Much of this site on the NifU C-terminal domain-containing protein from Myxococcia is made of small, greasy side chains, chiefly valines, with acidic loops close by. That poses a mixed chemical problem: hydrocarbon is favorable to bury, while charged and polar groups need new partners when they lose their water. The binder here was an antibody Fv. All structures and outcomes were computed rather than measured, with each substitution's effect inferred from how a structure prediction model rated the interface.

Target sequence: MQQVIDDVLNPLLQKDASSIELLDVGEDEVVVRVTGRAAFGVGSEYVRSGVIEAALRKVVGDDCTIRIEKAIPKVKRRS

Starting Fv: VH: EVQLVQSGAEVKKPGSSVKVSCKASGGTFSSVLASWVRQAPGQGLEWMGGIIIVFGTTNYAQKFQGRVTITADESTSTAYMELSSLRSEDTAVYYCARGANVPRGFEIWGQGTLVTVSS VL: NFMLTQPHSVSESPGKTVTISCTRSSGNKIGKRIYWYQQRPGSAPTTVIYRGDKRPSGVPDRFSGSIDSSSNSASLTISGLKTEDEADYYCQSIDLLTDIWVFGGGTKLTVL

The predicted pose of the binder on its target:
Amino acid sequence: MQQVIDDVLNPLLQKDASSIELLDVGEDEVVVRVTGRAAFGVGSEYVRSGVIEAALRKVVGDDCTIRIEKAIPKVKRRS
Amino acid sequence: EVQLVQSGAEVKKPGSSVKVSCKASGGTFSSVLASWVRQAPGQGLEWMGGIIIVFGTTNYAQKFQGRVTITADESTSTAYMELSSLRSEDTAVYYCARGANVPRGFEIWGQGTLVTVSS
Amino acid sequence: NFMLTQPHSVSESPGKTVTISCTRSSGNKIGKRIYWYQQRPGSAPTTVIYRGDKRPSGVPDRFSGSIDSSSNSASLTISGLKTEDEADYYCQSIDLLTDIWVFGGGTKLTVL
């Protein structure tokens, strides 16, 4: 689990001002927190379900609940 | 029916390396996890490490960190384990095992590959 | 990290029932991610139980698994013992935080 977060998901999410952290691993539940555009940005629902949950699901299978907590939105500086 | 077929037995000298292959054949098999497990003569099963094939991410038992390399080639449905700096204590049968996901565990096992390390 | 402790050997007569225990060494509670493997002499292991109590296709229903949280242990139960059940049995679990798999030391089952 932790290796998929560190080696796969965070490198992808960081390119879009986002990050993910593992909060808890229970017997039948995994909890992650998403920060940045992947939490509240345009298309973020697709990123959480289509990228984050899909990747985690490949590791844990169908019998585990994946809970995605969303951090408070952050405003990017314009340049 | 899917089978895991491993490369044949090897005899190696101390200090050398061995690379064992594990090919999935005989049907369609979607596996996320490929693991390598060894068993010294008269001993129990020992997990060496594994790869999450679709992502190429690896994890190794501390005992083997720095000596083992696990890779996979999805185009040929083959996983590999390379163990370097061989010692006589590395004489064992080396098994590969695969599963569709982590909760399914080690669903399918290869036949095993005997590696003998002797001078 | 944790360890899984199994009895070294167990024996029982044909037609009887045997239970093989697998105890987690730490104070953390044993979970549902317990797996059981059978290894007959000279053969590769095969999976008989996954996720604590589930049987793969083709495994007879006389093989069952259970979790006892109060004793922090898992059990493999084989009823209606047959001589072909004589084998080594290993329990296994994974730590999802570290991605480390751990085997128990194995139990030799003798059917007399």
């Amino acid at each position: 689990m932790q290796q998929v977060i560190d080696d796969v998901l965070n490198p992808l999410l960081q390119k879009d001002a986002s990050s993910i952290e593992l909060l808890d691993v229970g017997e039948d539940e995994v909890v992650v927190r998403v920060t940045g555009r992947a939490a509240f940005g345009v298309g973020s629902e697709y990123v959480r379900s289509g990228v984050i949950e899909a990747a985690l699901r490949k590791v844990v299978g169908d019998d585990c609940t994946i809970r995605i907590e969303k951090a408070i939105p952050k405003v990017k500086r314009r340049s | 029916e899917v089978q895991l077929v491993q490369s044949g037995a090897e005899v190696k000298k101390p200090g050398s390396s061995v690379k064992v292959s594990c090919k999935a054949s005989g049907g369609t098999f979607s596996s996320v996890l490929a693991s390598w497990v060894r068993q010294a003569p008269g001993q129990g099963l020992e997990w060496m490490g594994g790869i999450i094939i679709v992502f190429g991410t690896t994890n190794y038992a501390q005992k083997f960190q720095g000596r083992v390399t696990i890779t996979a080639d999805e185009s040929t449905s083959t996983a590999y384990m390379e163990l370097s700096s061989l010692r006589s204590e590395d004489t064992a049968v080396y098994y590969c095992a695969r599963g569709a996901n982590v909760p399914r565990g080690f669903e399918i096992w290869g036949q095993g590959t005997l590696v003998t390390v002797s001078s | 990290n944790f360890m899984l402790t199994q009895p070294h050997s167990v024996s029982e007569s044909p037609g009887k029932t045997v239970t093989i225990s697998c105890t987690r060494s730490s104070g953390n509670k044993i979970g549902k991610r317990i797996y059981w493997y059978q290894q007959r002499p000279g053969s590769a292991p095969t999976t008989v139980i996954y996720r604590g109590d589930k049987r793969p296709s083709g495994v007879p229903d006389r093989f069952s698994g259970s979790i006892d949280s109060s004793s922090n242990s898992a059990s493999l139960t084989i009823s209606g013992l047959k001589t072909e059940d004589e084998a080594d049995y290993y329990c296994q679990s994974i730590d999802l935080l570290t991605d480390i798999w751990v085997f128990g030391g194995g139990t030799k089952l003798t059917v007399l």

Numbering is sequential along each chain, not by an antibody scheme. Binder residues are marked heavy or light, and the baseline is the best design so far.

## Heavy Ile52→Thr and Phe55→Arg

If I had to sum up the prediction for heavy Ile52→Thr with Phe55→Arg in a word, it'd be worse. In CDR-H2, heavy Phe55 had rested on the target's helical Val4, Val8, Ala55 and Val59, while heavy Ile52 grazed the same patch. The variant could not be placed reliably, so its contacts are unknown. A charge probably suited that nonpolar surface poorly, though either substitution could have contributed.

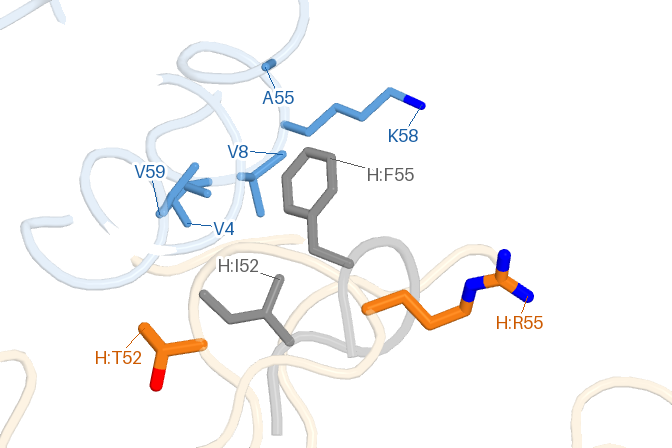
Heavy Phe55→Arg and Ile52→Thr laid onto the baseline pose, with old side chains gray, new ones orange, and target Val4, Val8, Ala55 and Val59 blue. Dashes in these pictures mark polar contacts in a single prediction; some don't hold up in repeat predictions, and the text doesn't count them.

## Heavy Val102→Phe and light Lys32→Tyr

The binder bearing heavy Val102→Phe and light Lys32→Tyr was predicted to stick about as well as the baseline. In CDR-H3, the phenylalanine kept valine's backbone hydrogen bond and packing with target Val59, and also reached target Met1. In CDR-L1, the tyrosine traded a salt bridge to target Asp28 for packing against Glu27. Gains and losses may have cancelled, and neither substitution was kept.

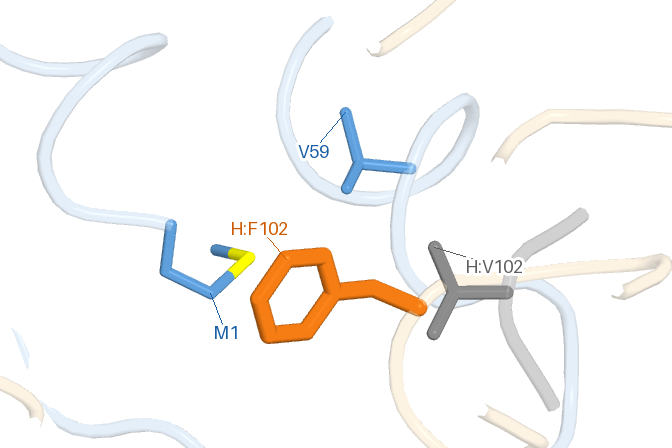
Heavy Val102→Phe with target Met1 and Val59.

## Heavy Val54→Thr and Phe55→Arg

With heavy Val54→Thr and Phe55→Arg present, the binder's hold was expected to loosen. Heavy Val54 had only brushed target Lys58, and again no trustworthy pose emerged. Both arginine variants had now fared worse, casting suspicion on the swap of a ring for a charge without isolating it.

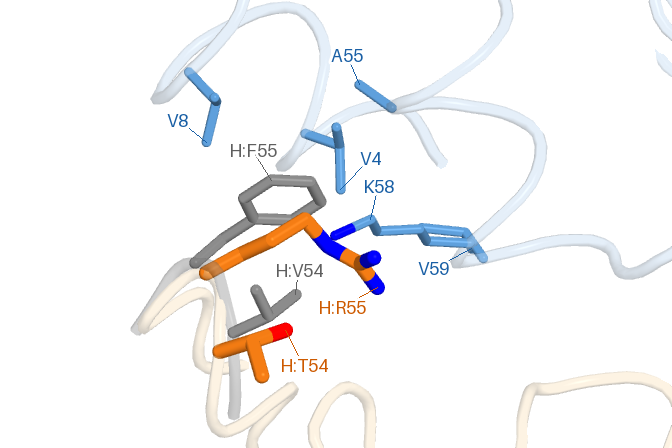
Heavy Phe55→Arg and Val54→Thr laid onto the baseline pose, with target Val4, Val8, Ala55, Lys58 and Val59.

## Heavy Phe55→Pro and light Arg33→Ala

For heavy Phe55→Pro with light Arg33→Ala, the model's output was impaired binding. It settled on no dependable arrangement. Proline lacks phenylalanine's reach, and alanine cannot replace the arginine's hydrogen bond to the backbone of target Glu27, so either loss may have mattered. The starting design remained the baseline.

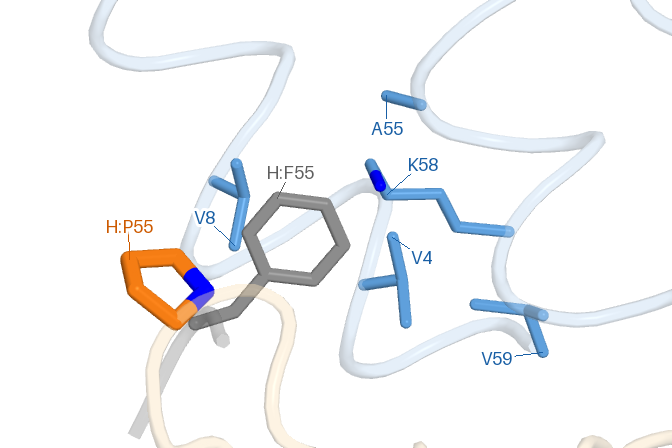
Heavy Phe55→Pro with target Val4, Val8, Ala55 and Val59.

## Heavy Val32→Thr and Phe55→Tyr

Once heavy Val32→Thr and Phe55→Tyr were introduced, predicted binding was neither tighter nor weaker. The threonine in CDR-H1 only skimmed target Lys58, where valine had packed. The tyrosine lost target Val59 but still covered Val4, Val8 and Ala55, suggesting that its ring could do much the same job. The pair was not kept.

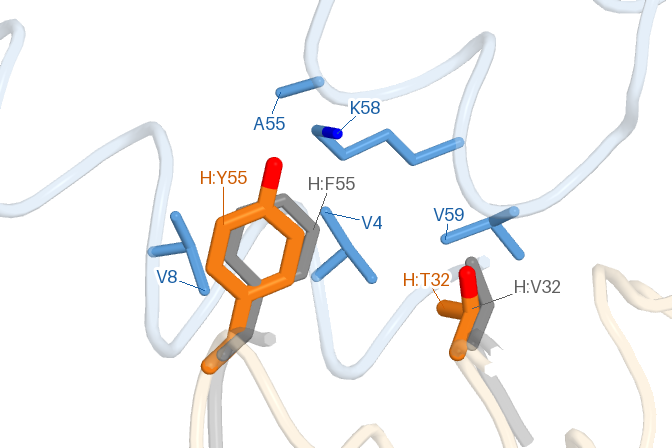
Heavy Phe55→Tyr and Val32→Thr with target Val4, Val8, Ala55 and Lys58.

## Heavy Asn101→Asp and light Asp99→Gly

In a word, the prediction for heavy Asn101→Asp with light Asp99→Gly was neutral. Heavy residue 101 left target Gly61 for a glancing contact with Lys58, and the glycine in CDR-L3 gave up a hydrogen bond to the backbone of target Met1. Heavy Val102 shifted its backbone bond from target Val59 to Lys58. The interface seemed to absorb the changes by rearranging, and the baseline stood.

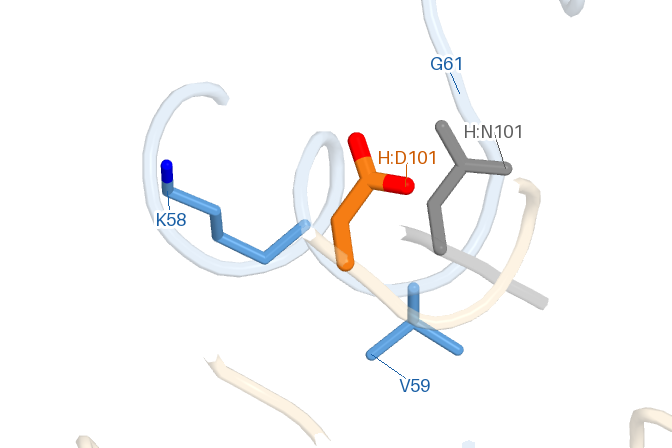
Heavy Asn101→Asp with target Lys58, Val59 and Gly61.

## Heavy Val54→Ile and Phe55→Tyr

The variant carrying heavy Val54→Ile and Phe55→Tyr was modelled as sticking about as well as the baseline. The longer isoleucine settled against target Lys58, and the tyrosine hydrogen-bonded to the backbone of target Ala55 while losing Val59. The new contacts brought no clear advantage, and neither substitution was retained.

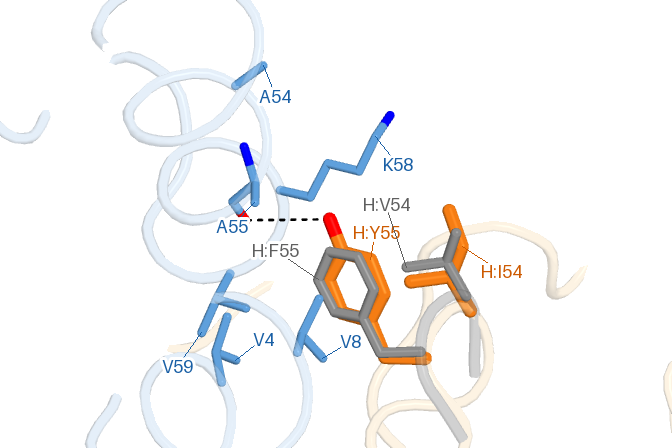
Heavy Phe55→Tyr and Val54→Ile with target Val4, Val8, Ala55 and Lys58.

## Heavy Phe55→Tyr

With only heavy Phe55→Tyr present, the binder's grip was predicted to hold steady. The ring again lay on target Val4, Val8 and Ala55, exchanging contact with Val59 for a hydrogen bond to the Ala55 backbone. That bond may only have repaid the cost of taking the hydroxyl out of water. Phenylalanine stayed.

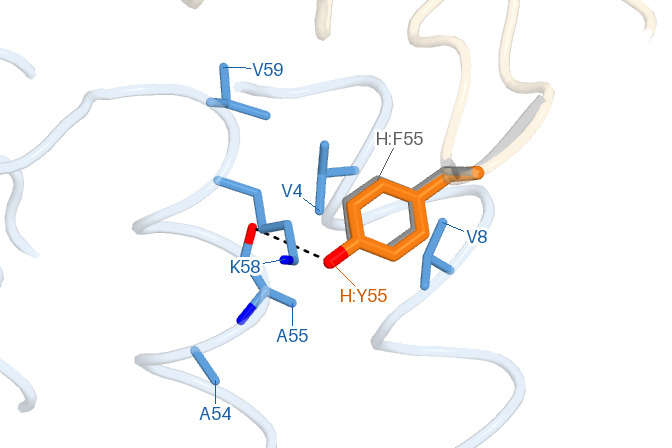
Heavy Phe55→Tyr with target Val4, Val8, Ala55 and Val59.

## Heavy Pro103→Ser

The model's verdict on heavy Pro103→Ser was greatly improved binding. This CDR-H3 proline had simply leaned on target Val60. Serine made a backbone-to-backbone hydrogen bond with that residue and another hydrogen bond to target Asp63. Unlike proline, serine has a backbone NH and a hydroxyl, which plausibly suited the spot where the target's helix gives way to a loop. Light Leu96 also gained a backbone bond to target Met1. This variant became the baseline.

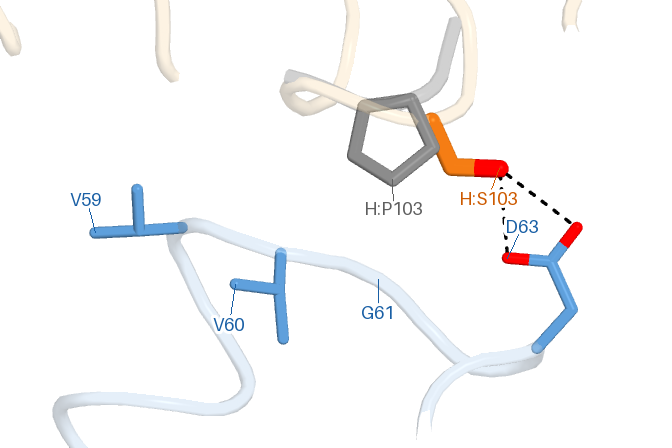
Heavy Pro103→Ser with target Val60, Gly61 and Asp63.

## Heavy Ser103→Asp and light Gly31→Asp

Once heavy Ser103→Asp and light Gly31→Asp went in, the Fv became a far weaker binder in the prediction. Heavy Asp103 kept the backbone bond to target Val60 but put a negative charge beside target Asp63, which lost its salt bridge with light Arg51. Light Asp31 pressed against another acid, target Glu27, which glycine had scarcely reached. Repulsion at either place is a likely explanation, and both substitutions were dropped.

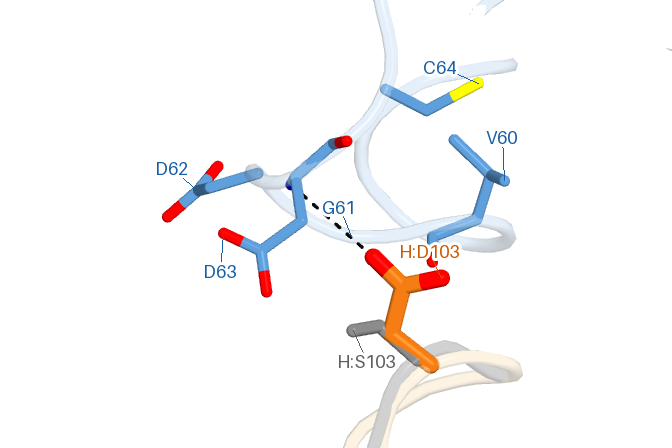
Heavy Ser103→Asp with target Val60, Asp62 and Asp63.

## Heavy Asn59→Gln and light Asp99→Phe

My one-word summary of the prediction for heavy Asn59→Gln with light Asp99→Phe would be better. The glutamine, like the asparagine, only grazed target Gln3. The phenylalanine replaced a hydrogen bond to the backbone of target Met1 with packing against Val59, while light Leu97 picked up a backbone bond to that methionine. Covering a valine and shedding an acid may have helped, but neither substitution was tested alone. Both entered the baseline.

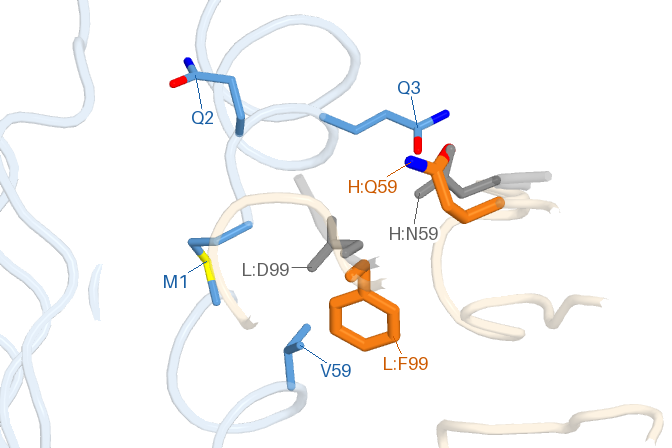
Light Asp99→Phe and heavy Asn59→Gln with target Met1, Gln3 and Val59.

## Heavy Phe55→Asn

The binder bearing heavy Phe55→Asn was predicted to stick far worse than the baseline. Asparagine touched target Asp7 and Val8 but abandoned Val4, Ala55 and Val59, and hydrogen bonds to the target's N-terminal residues disappeared elsewhere. This lone substitution, which was discarded, gave the clearest sign that the patch favors a large hydrophobic ring.

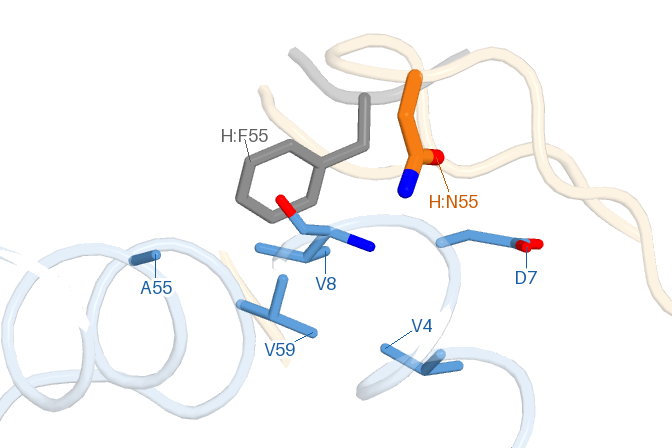
Heavy Phe55→Asn with target Val4, Asp7, Val8, Ala55 and Val59.

## Heavy Ser103→Pro and Glu107→Asp

With heavy Ser103→Pro and Glu107→Asp in place, the binder's hold was expected to loosen sharply. Proline still rested on target Val60, but the hydrogen bonds to Val60 and Asp63 vanished, and heavy Asn101 and Val102 lost packing. Heavy residue 107 had no lasting target contact in either form. Given the earlier gain from serine alone, proline was the likelier cause. The baseline stood.

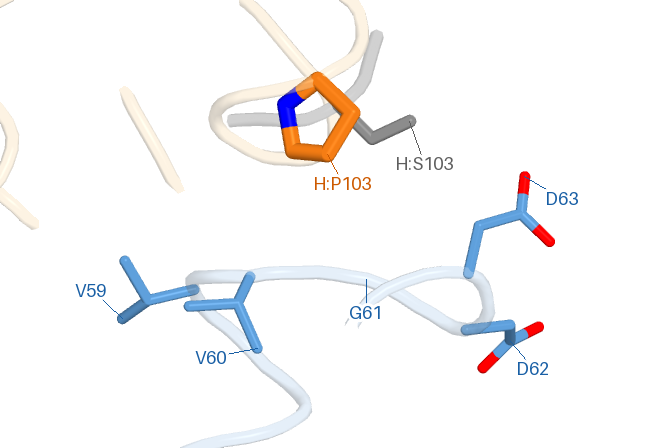
Heavy Ser103→Pro with target Val59, Val60 and Asp63.

## Light Leu96→Tyr

For light Leu96→Tyr, the model returned impaired binding. The tyrosine in CDR-L3 kept the backbone bond to target Met1 and the contact with Val25, but no longer packed against Met1. Heavy Ser103 and light Arg51 also lost hydrogen bonds to the target's backbone, so the bulkier ring may have nudged other loops out of position. It was not kept.

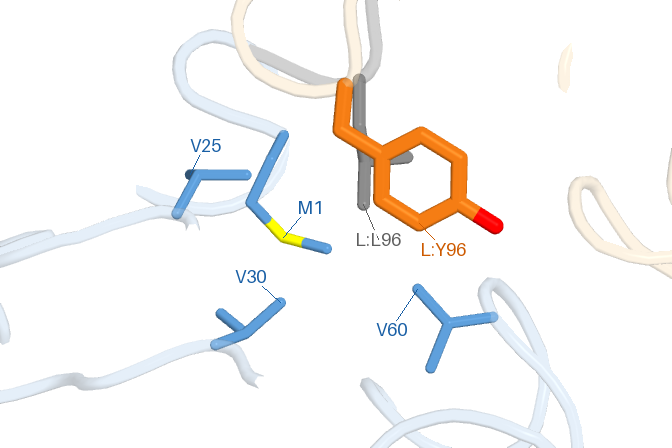
Light Leu96→Tyr with target Met1, Val25, Val30 and Val60.

## Heavy Thr57→Val

Once heavy Thr57→Val was introduced, the modelled Fv was neither a tighter nor a weaker binder. Both of these similarly shaped side chains lay against target Gln3, suggesting that the hydroxyl mattered little at this CDR-H2 position. Threonine remained.

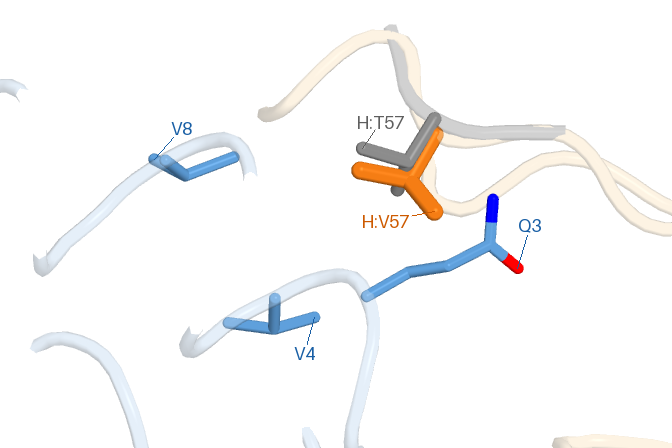
Heavy Thr57→Val with target Gln3, Val4 and Val8.

## Heavy Val102→Pro, light Arg33→Phe and light Phe99→Tyr

Summed up briefly, the prediction for heavy Val102→Pro with light Arg33→Phe and Phe99→Tyr was much worse. Proline, which has no NH to donate, lost the backbone bond to target Val59 and most of the contact. Light Phe33 still engaged target Glu27 but lacked arginine's side-chain bonds to the backbone of target Gly26 and Glu27. Light Tyr99 shifted its packing to target Met1 and hydrogen-bonded to the Val59 backbone. Proline is a plausible culprit, though the effects cannot be separated. All three were dropped.

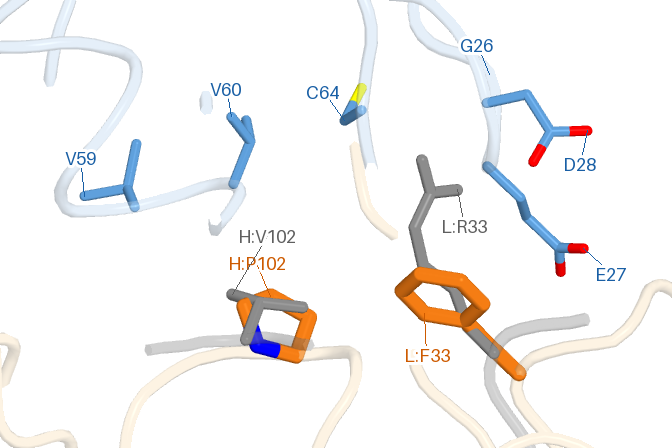
Light Arg33→Phe and heavy Val102→Pro with target Gly26, Glu27 and Val59.

## Heavy Thr58→Arg and light Ile30→Glu

The Fv carrying heavy Thr58→Arg and light Ile30→Glu was computed to stick about as well as the baseline. Heavy residue 58 lost its backbone hydrogen bond to target Gln3, and light residue 30 stayed at the fringe. Nearby, light Lys29 and Lys32 formed salt bridges with target Asp24 and Glu27, respectively, perhaps offsetting the loss. The baseline did not change.

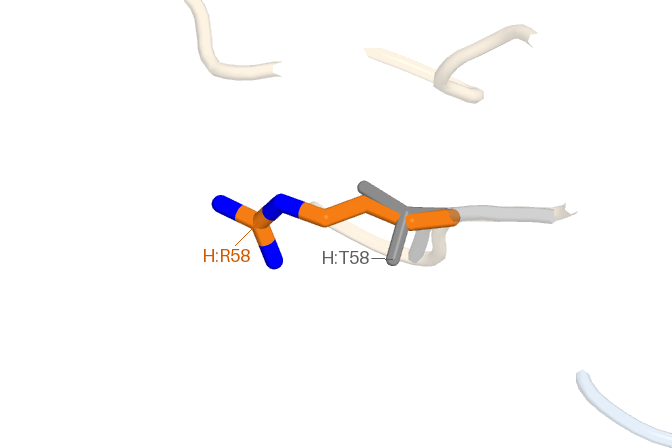
Heavy Thr58→Arg, with no target residue close enough to draw.

## Light Lys32→His, Leu96→Met and Phe99→Leu

Provided light Lys32→His, Leu96→Met and Phe99→Leu were all present, the binder's hold was predicted to tighten. The histidine kept a backbone hydrogen bond to target Glu27, and the methionine kept one to target Met1, but both lost their predecessors' packing. The leucine lay against target Met1 instead of Val59, and heavy Ser103 lost its backbone bond to target Val60. These contacts do not explain the gain. All three substitutions were carried forward.

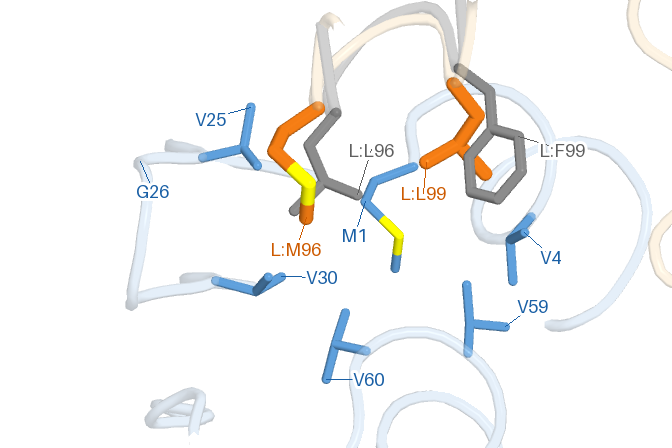
Light Leu96→Met and Phe99→Leu with target Met1, Val25 and Val59.

## What the predictions favor

That last variant was the best overall, with predicted binding far better than the start. It carried heavy Asn59→Gln and Pro103→Ser, plus light Lys32→His, Leu96→Met and Asp99→Leu.

Final Fv: VH: EVQLVQSGAEVKKPGSSVKVSCKASGGTFSSVLASWVRQAPGQGLEWMGGIIIVFGTTQYAQKFQGRVTITADESTSTAYMELSSLRSEDTAVYYCARGANVSRGFEIWGQGTLVTVSS VL: NFMLTQPHSVSESPGKTVTISCTRSSGNKIGHRIYWYQQRPGSAPTTVIYRGDKRPSGVPDRFSGSIDSSSNSASLTISGLKTEDEADYYCQSIDMLTLIWVFGGGTKLTVL

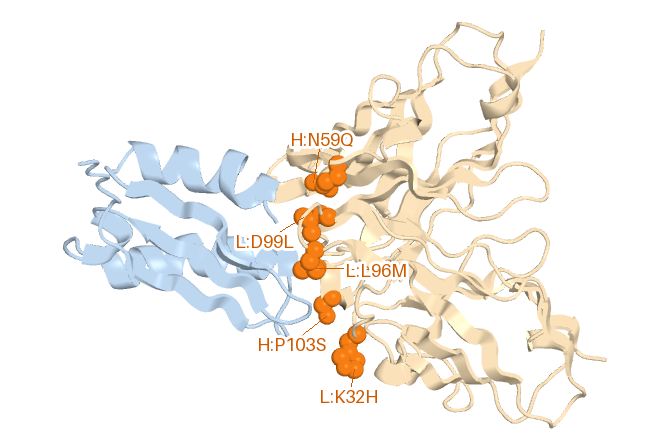
The whole final complex, with the target pale blue, the binder pale orange and side chains that differ from the start as orange spheres.

The predictions favor an aromatic ring at heavy 55, over the target's helical patch of Val4, Val8, Ala55 and Val59. Phenylalanine and tyrosine served about equally. In CDR-H3, they favor a residue at heavy 102 that can bond through its backbone to target Val59, as valine and phenylalanine did, and a small, neutral hydrogen-bond donor at heavy 103, where serine met target Asp63.

On the light chain, the best design set Arg33 and Arg51 against the acidic loops carrying target Glu27, Asp28 and Asp63. Flexible nonpolar residues at light 96, 97 and 99 engaged the target's N-terminus and Val25 through backbone bonds and packing.

The predictions argue most directly against asparagine at heavy 55, proline at heavy 103 and tyrosine at light 96. On the evidence of combined substitutions, they also discourage arginine or proline at heavy 55, proline at heavy 102, and new acids placed right beside the target's own.